Swapping side chains in a nanobody against a bacterial DapH/DapD/GlmU-related protein

The starting design was a 121-residue nanobody, modelled with all three of its CDR loops against a bacterial DapH/DapD/GlmU-related protein. Each chain is numbered sequentially, without an antibody numbering scheme. All structures were predicted, and every outcome came from comparing computed scores for the interface, with nothing measured.

Target sequence: KEVFIKRPFWAHVHISVMSSVSIGDNVLMASHIYIADNSHGFYGGGAQSSPDIPPIKRDYKIAPISIGNNVWIGEGVVIMPGVIIGDGSVIGANSTVTKSIPPNSIAVGQPAKVIKLFDRESQQWIMN

Starting nanobody: QVQLVESGGGLVQAGGSLRLSCAASGYIDSIYMIGWFRQAPGKEREGVAAMSWDDGNTLYADSVKGRFTISRDKGKNTVYLQMDSLKPEDTATYYCAALVITESRTFKRQWGQGTQVTVSS

Backbone model:
Amino acid sequence: KEVFIKRPFWAHVHISVMSSVSIGDNVLMASHIYIADNSHGFYGGGAQSSPDIPPIKRDYKIAPISIGNNVWIGEGVVIMPGVIIGDGSVIGANSTVTKSIPPNSIAVGQPAKVIKLFDRESQQWIMN
Amino acid sequence: QVQLVESGGGLVQAGGSLRLSCAASGYIDSIYMIGWFRQAPGKEREGVAAMSWDDGNTLYADSVKGRFTISRDKGKNTVYLQMDSLKPEDTATYYCAALVITESRTFKRQWGQGTQVTVSS
């Protein structure tokens, strides 16, 4: 199990690791953040967990998480197994991140959706 | 690696419509997002529309919102840009671009060759 933690967290940041969670430089985390690279059961794709089996006895889904540099993670954010958060991205408060977020993006919601992308060539956020 | 081939460009009168296609091939499983950029002569390349490959979530530039629609056919690994109510300022080379996740867990953008759209007044 590998945890690569570089800088201070605010209170109540919970990181549950079975494989690895890496966090880059200049990451700002607010409070009440949950990050886990593991969960109980498989509910899509190939072999799936039966609802008749107690959750604690189901196979673990384990997938590494990486959070890049210059990332801002808002209060109450949940980050699920396998997520990559690219450099320079912002995760809005109370978001549930179930899929990777590309660099230089703003994502919000439950589940989190990208609502803005920064275009480095034009130096502008592409937004609604 | 992913290969992207655009088609559907051409000459159209203002107010008209055109549909661009982008066929993706190669290592399709690495595609995270796919979309369209454009570059007019003398201007910087700008993003036009993008779509999440898995769930279809879409994002549009303000200048095209309500006029352009991005859609997909995952069965054919093809993304479309339906361009309605075309204006002369939409004249540009349109590029398909895919944002892929590499095996080293980094994001990389891959580009098609471009297709020309010309809107006459």

In CDR3, Phe107 lay against a nonpolar patch formed by target Ile84, Ile101, Pro102 and Pro103, with the binder's Leu99 also meeting that Pro102. Binder Arg105 rested on target Pro64 and Ile84 and hydrogen-bonded to the Pro64 backbone. In CDR1, Tyr32 covered target Ser100 and Pro102 and hydrogen-bonded to the Ser100 backbone. In CDR2, Asp55 formed a salt bridge with target Lys113, and Leu59 leaned on target Ile115 and Leu117. The framework reached target Glu121 and Asn128. This design served as the current lead until a variant outscored it.

The variant R105Y/F107W was far inferior by the score. It could not be placed reliably on the target, so its new contacts were unknown. Tyrosine lacks the charge and flexibility of Arg105, and tryptophan may have been too broad for the patch under Phe107.

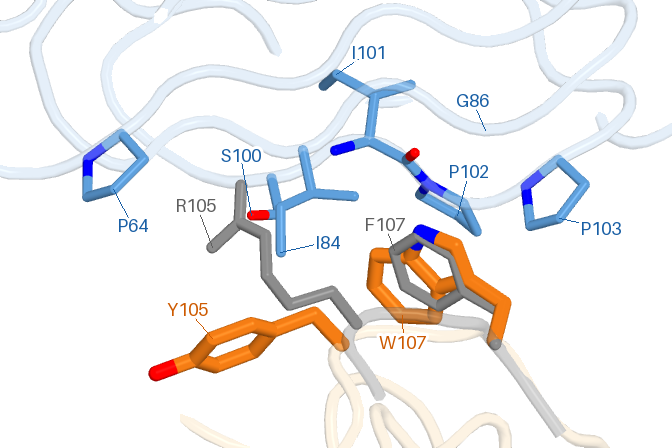
R105Y/F107W near target Pro64, Ile84 and Pro102, with old side chains gray, new ones orange and target residues blue. These views use one predicted model apiece and draw its polar contacts as dashes; the text goes by what most predictions agree on, which may be fewer bonds.

Y32V/D54N/L59N also scored far below the lead and had no dependable placement. Valine offered less surface than Tyr32, while Asn54 neutralized an aspartate that had grazed target Lys99. Asn59 put a polar amide where leucine had met target Ile115 and Leu117, probably a poor match.

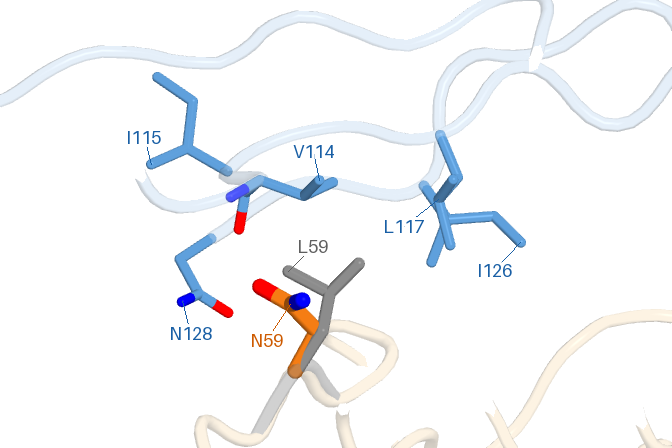
L59N overlaid on the earlier pose, beside target Ile115 and Leu117.

M33L/D54E/D55Y was inferior by the score. Binder Met33 and Asp54 had made only glancing contacts, whereas tyrosine removed the charge that paired Asp55 with target Lys113. That loss was a plausible cause, though the variant's position was too uncertain to check.

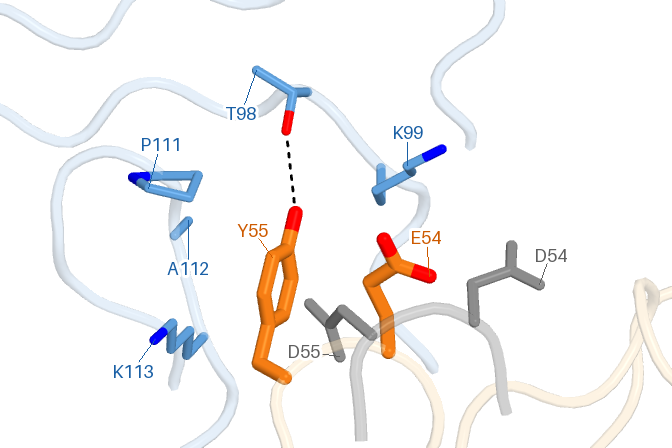
D54E/D55Y near target Lys99 and Lys113.

With Y32W/F107I, the score fell a long way and the docking became uncertain. A larger ring replaced the tyrosine over target Ser100 and Pro102, and a branched side chain replaced the flat ring of Phe107. Both were hydrophobic, which suggested that shape mattered too.

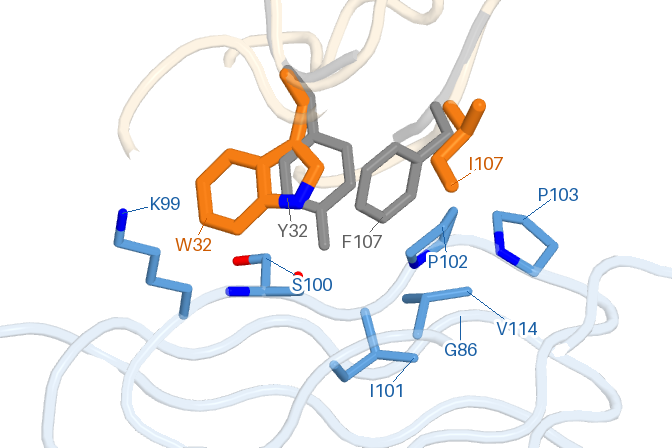
Y32W/F107I overlaid on the earlier pose, near target Ser100, Ile101 and Pro102.

D54W/N57S/F107L proved far inferior, again without a trustworthy model of the complex. Binder Asp54 and Asn57 had only brushed the target, the latter at Lys113 and Val114. Leucine may have covered the proline-rich patch less well than Phe107, although the bulky Trp54 could also have interfered.

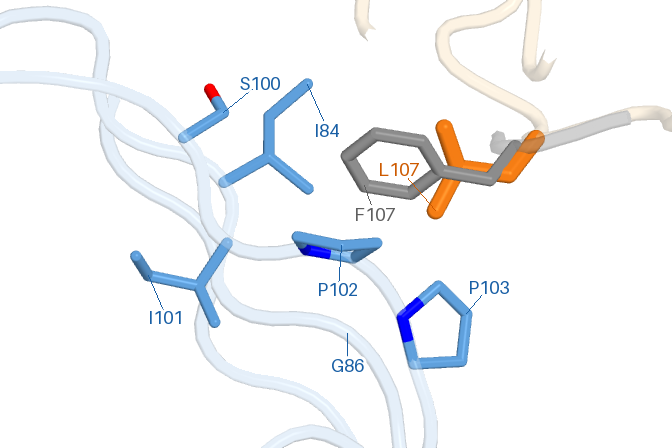
F107L overlaid on the earlier pose, against target Ile84, Pro102 and Pro103.

For N57S/V100P/R105A, the score was far inferior and no clear binding mode emerged. Alanine could supply neither the reach of Arg105 nor its side-chain hydrogen bond to target Pro64. Binder Val100 had no consistent contact, but proline there could have bent CDR3.

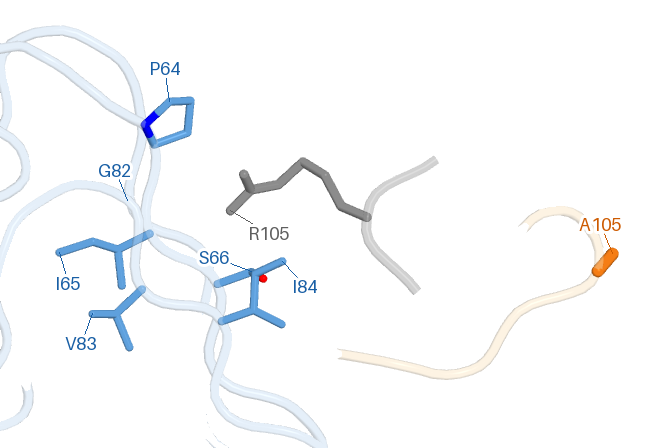
R105A overlaid on the earlier pose, near target Pro64 and Ile84.

D55P/R105E/F107Y came out far inferior, with its placement unresolved. Proline removed the salt-bridge partner of target Lys113, glutamate could not donate arginine's hydrogen bond, and tyrosine brought a hydroxyl to a nonpolar patch. Any of these could have contributed.

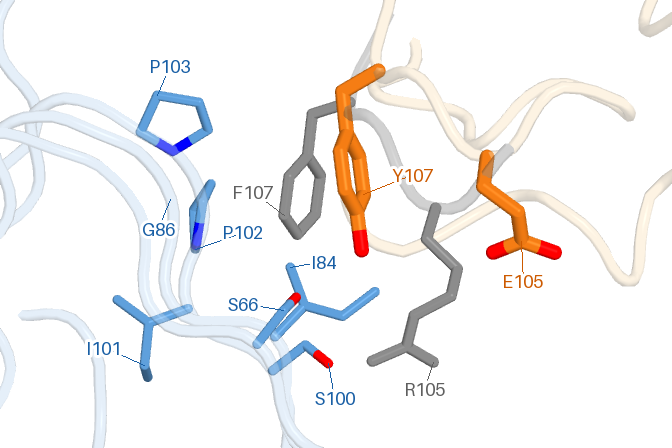
R105E/F107Y overlaid on the earlier pose, near target Ser66, Ile84 and Pro102.

The CDR3 pair R105W/F107H scored far lower than the lead and left the docking in doubt. Both old side chains had shared target Ile84. Tryptophan was more rigid than arginine, and histidine smaller and more polar than phenylalanine, so this shared packing may have suffered.

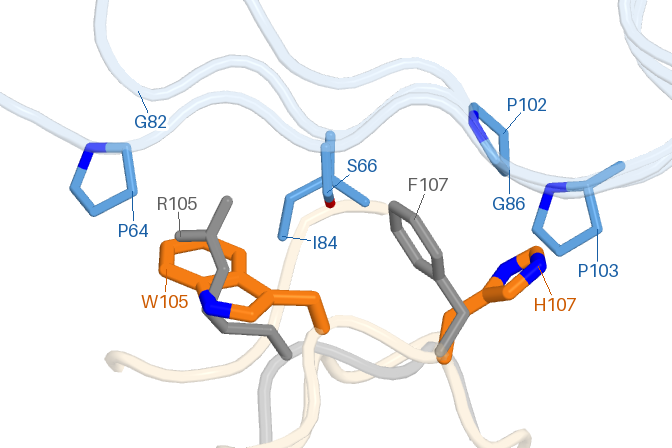
R105W/F107H overlaid on the earlier pose, near target Pro64, Ile84 and Pro103.

D55S/F107Y was far inferior by the score and lacked a settled position. Serine could not replace the charge of Asp55 opposite target Lys113, and the hydroxyl of Tyr107 may have been costly to bury.

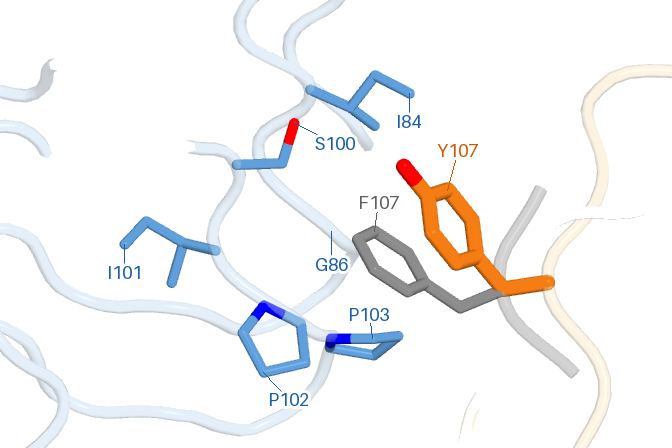
F107Y overlaid on the earlier pose, beside target Ile84 and Pro102.

D55N/F107Y likewise scored far lower, with no reliable placement. Asparagine kept the size of Asp55, yet this did not rescue the design. All three Tyr107 variants had also lost the charge at binder position 55, so the two effects could not be separated.

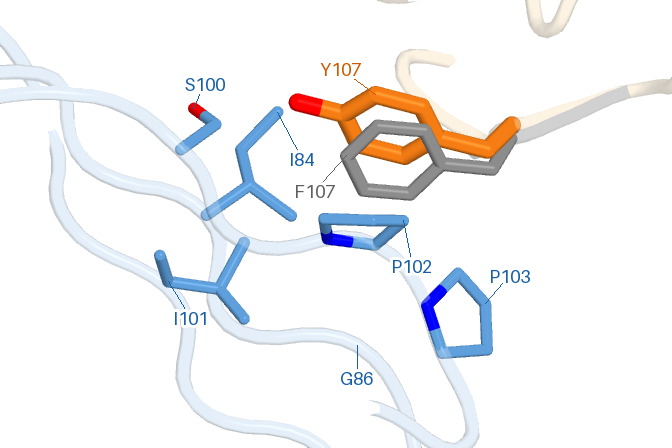
F107Y overlaid on the earlier pose, beside target Ile101, Pro102 and Pro103.

Y32F/L59R was far superior by the score and became the current lead. Phe32 still covered target Ser100 and Pro102, so the tyrosine's hydrogen bond appeared dispensable. Arg59 kept target Leu117, gave up Ile115, and both touched and hydrogen-bonded to Asn128. The nanobody also shifted, and its Arg105 gained hydrogen bonds with target Ser66 and the Gly82 backbone. The gain could have come from either swap or from this repositioning.

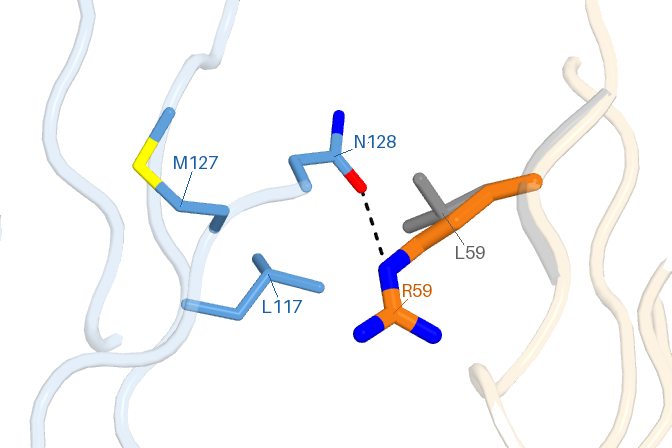
L59R near target Leu117, Met127 and Asn128, with the old binder overlaid on the new pose.

On this lead, D54N/F107S was far inferior, and the complex was no longer well defined. Binder Asp54 had scarcely reached target Lys99, while Phe107 had spanned target Ile84, Gly86, Ile101, Pro102 and Pro103. A small, polar serine probably left that surface uncovered.

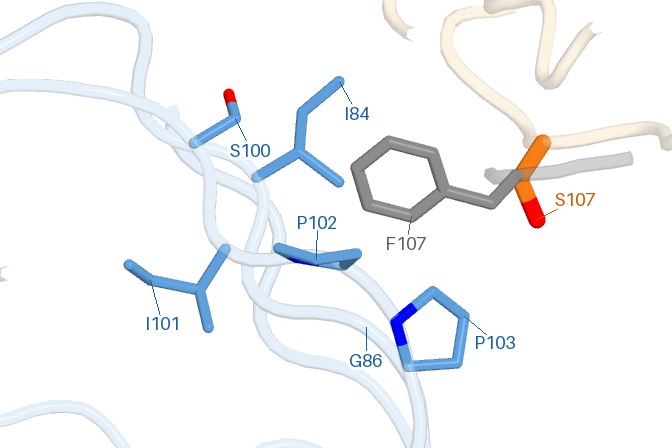
F107S overlaid on the earlier pose, facing target Ile84, Gly86 and Pro102.

M33R/L99Y/F107D dropped far below the lead and could not be docked with certainty. Binder Met33 and Leu99 had lightly touched target Pro102. The swaps brought two charges and a larger ring around this nonpolar spot, and aspartate seemed an especially poor substitute for Phe107.

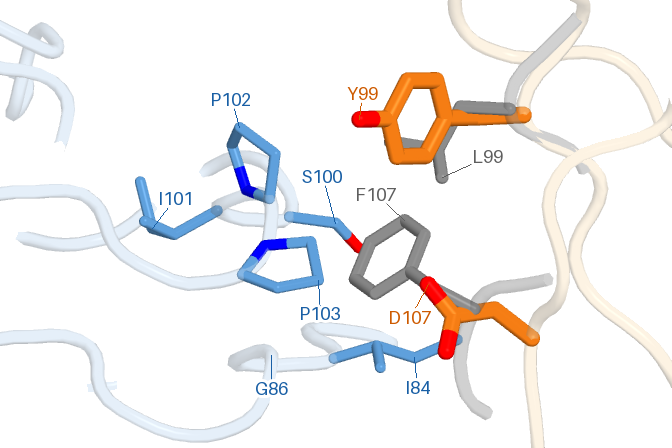
L99Y/F107D overlaid on the earlier pose, near target Pro102 and Pro103.

By the score, F32L/R59L/S104R was superior, and it took over as the current lead. Leu32 retained target Ser100 and Pro102 without an aromatic ring. The restored Leu59 lost arginine's hydrogen bond but nestled among target Val114, Ile115, Leu117, Ile126, Met127 and Asn128. Binder Arg104, like the serine before it, had no lasting contact.

The nanobody moved again. Its Asp55 switched salt bridges from target Lys99, its partner in the previous lead, back to Lys113. Binder Asp54 settled against target Lys99, and binder Asn57 hydrogen-bonded to the backbone of target Val114, while Arg105 lost its bonds to target Ser66 and Gly82. Broader CDR2 contact may have outweighed those losses, but no single swap could be credited.

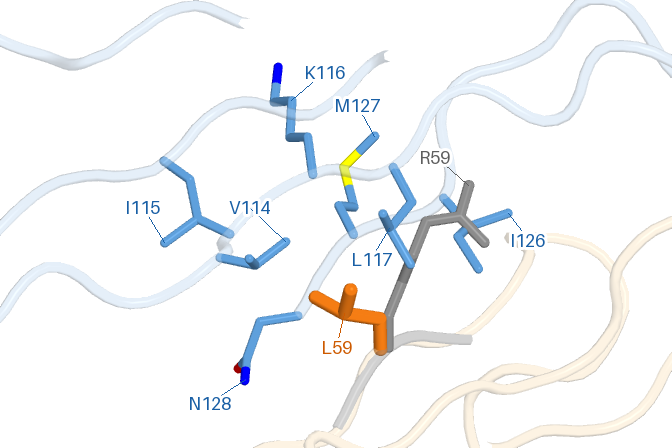
R59L among target Val114, Ile115, Leu117 and Ile126, with the old binder overlaid on the new pose.

D54E/L99A gave a far inferior score. Glu54 preserved the salt bridge to target Lys99 but lost the close packing that aspartate had made with it. Binder Ala99 no longer held the leucine's contact with target Pro102. Keeping the charge pair was therefore not enough, and either loss of packing could have mattered.

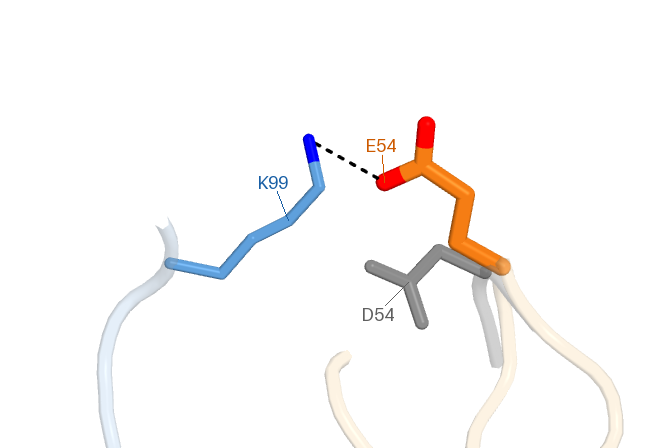
D54E beside target Lys99.

M33N/V100L/R105G was far inferior by the score, with no firm placement. Asparagine replaced the methionine lying against target Pro102 and Leu117, and glycine removed the side chain that met target Pro64 and Ile84. These losses seemed likelier causes than the swap at binder Val100, which had no regular target contact.

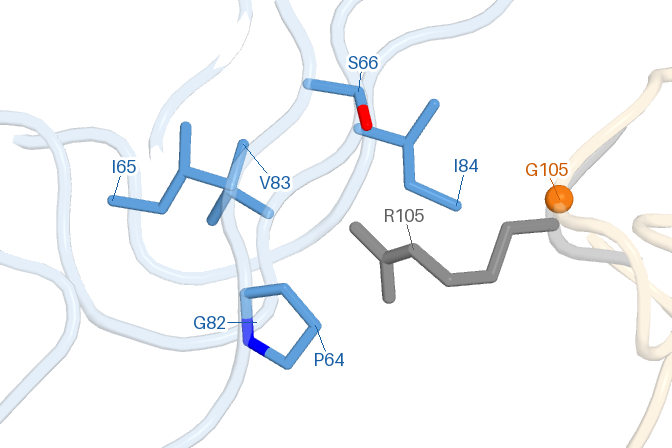
R105G overlaid on the earlier pose, near target Pro64 and Ile84.

The best design overall was the lead produced by F32L/R59L/S104R. It was far superior to the start by the score, and its interface was predicted with confidence. Because position 59 had returned to leucine, it differed from the start only by Y32L/S104R.

Final nanobody: QVQLVESGGGLVQAGGSLRLSCAASGYIDSILMIGWFRQAPGKEREGVAAMSWDDGNTLYADSVKGRFTISRDKGKNTVYLQMDSLKPEDTATYYCAALVITERRTFKRQWGQGTQVTVSS

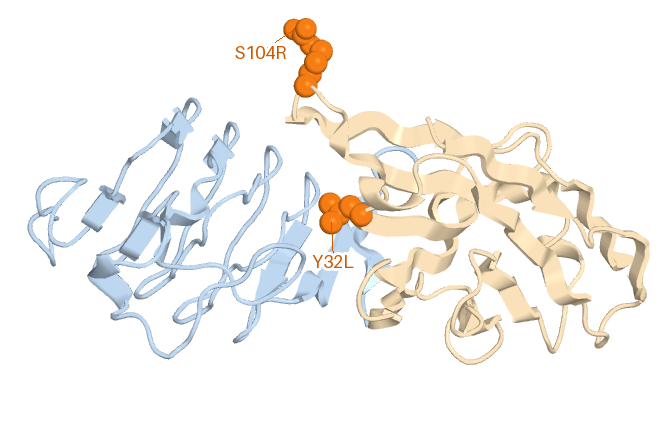
The final complex, with the target pale blue, the binder pale orange and side chains that differ from the start as orange spheres.

The predictions favored a binder that covered the target's Ile84, Ile101, Pro102 and Pro103 patch with Phe107, flanked by nonpolar Met33 and Leu99, while Arg105 reached target Pro64. Every variant that replaced one of these four scored lower, although always alongside other swaps. At binder position 32, the improved designs carried leucine or phenylalanine over target Ser100 and Pro102. In CDR2, the best model paired Asp54 and Asp55 with target Lys99 and Lys113, and set Leu59 against the nonpolar surface around target Ile115 and Leu117, where arginine was also accommodated. The predictions argued against resizing or adding polarity to Phe107, shortening Arg105 or Leu99, and removing the charge of Asp55.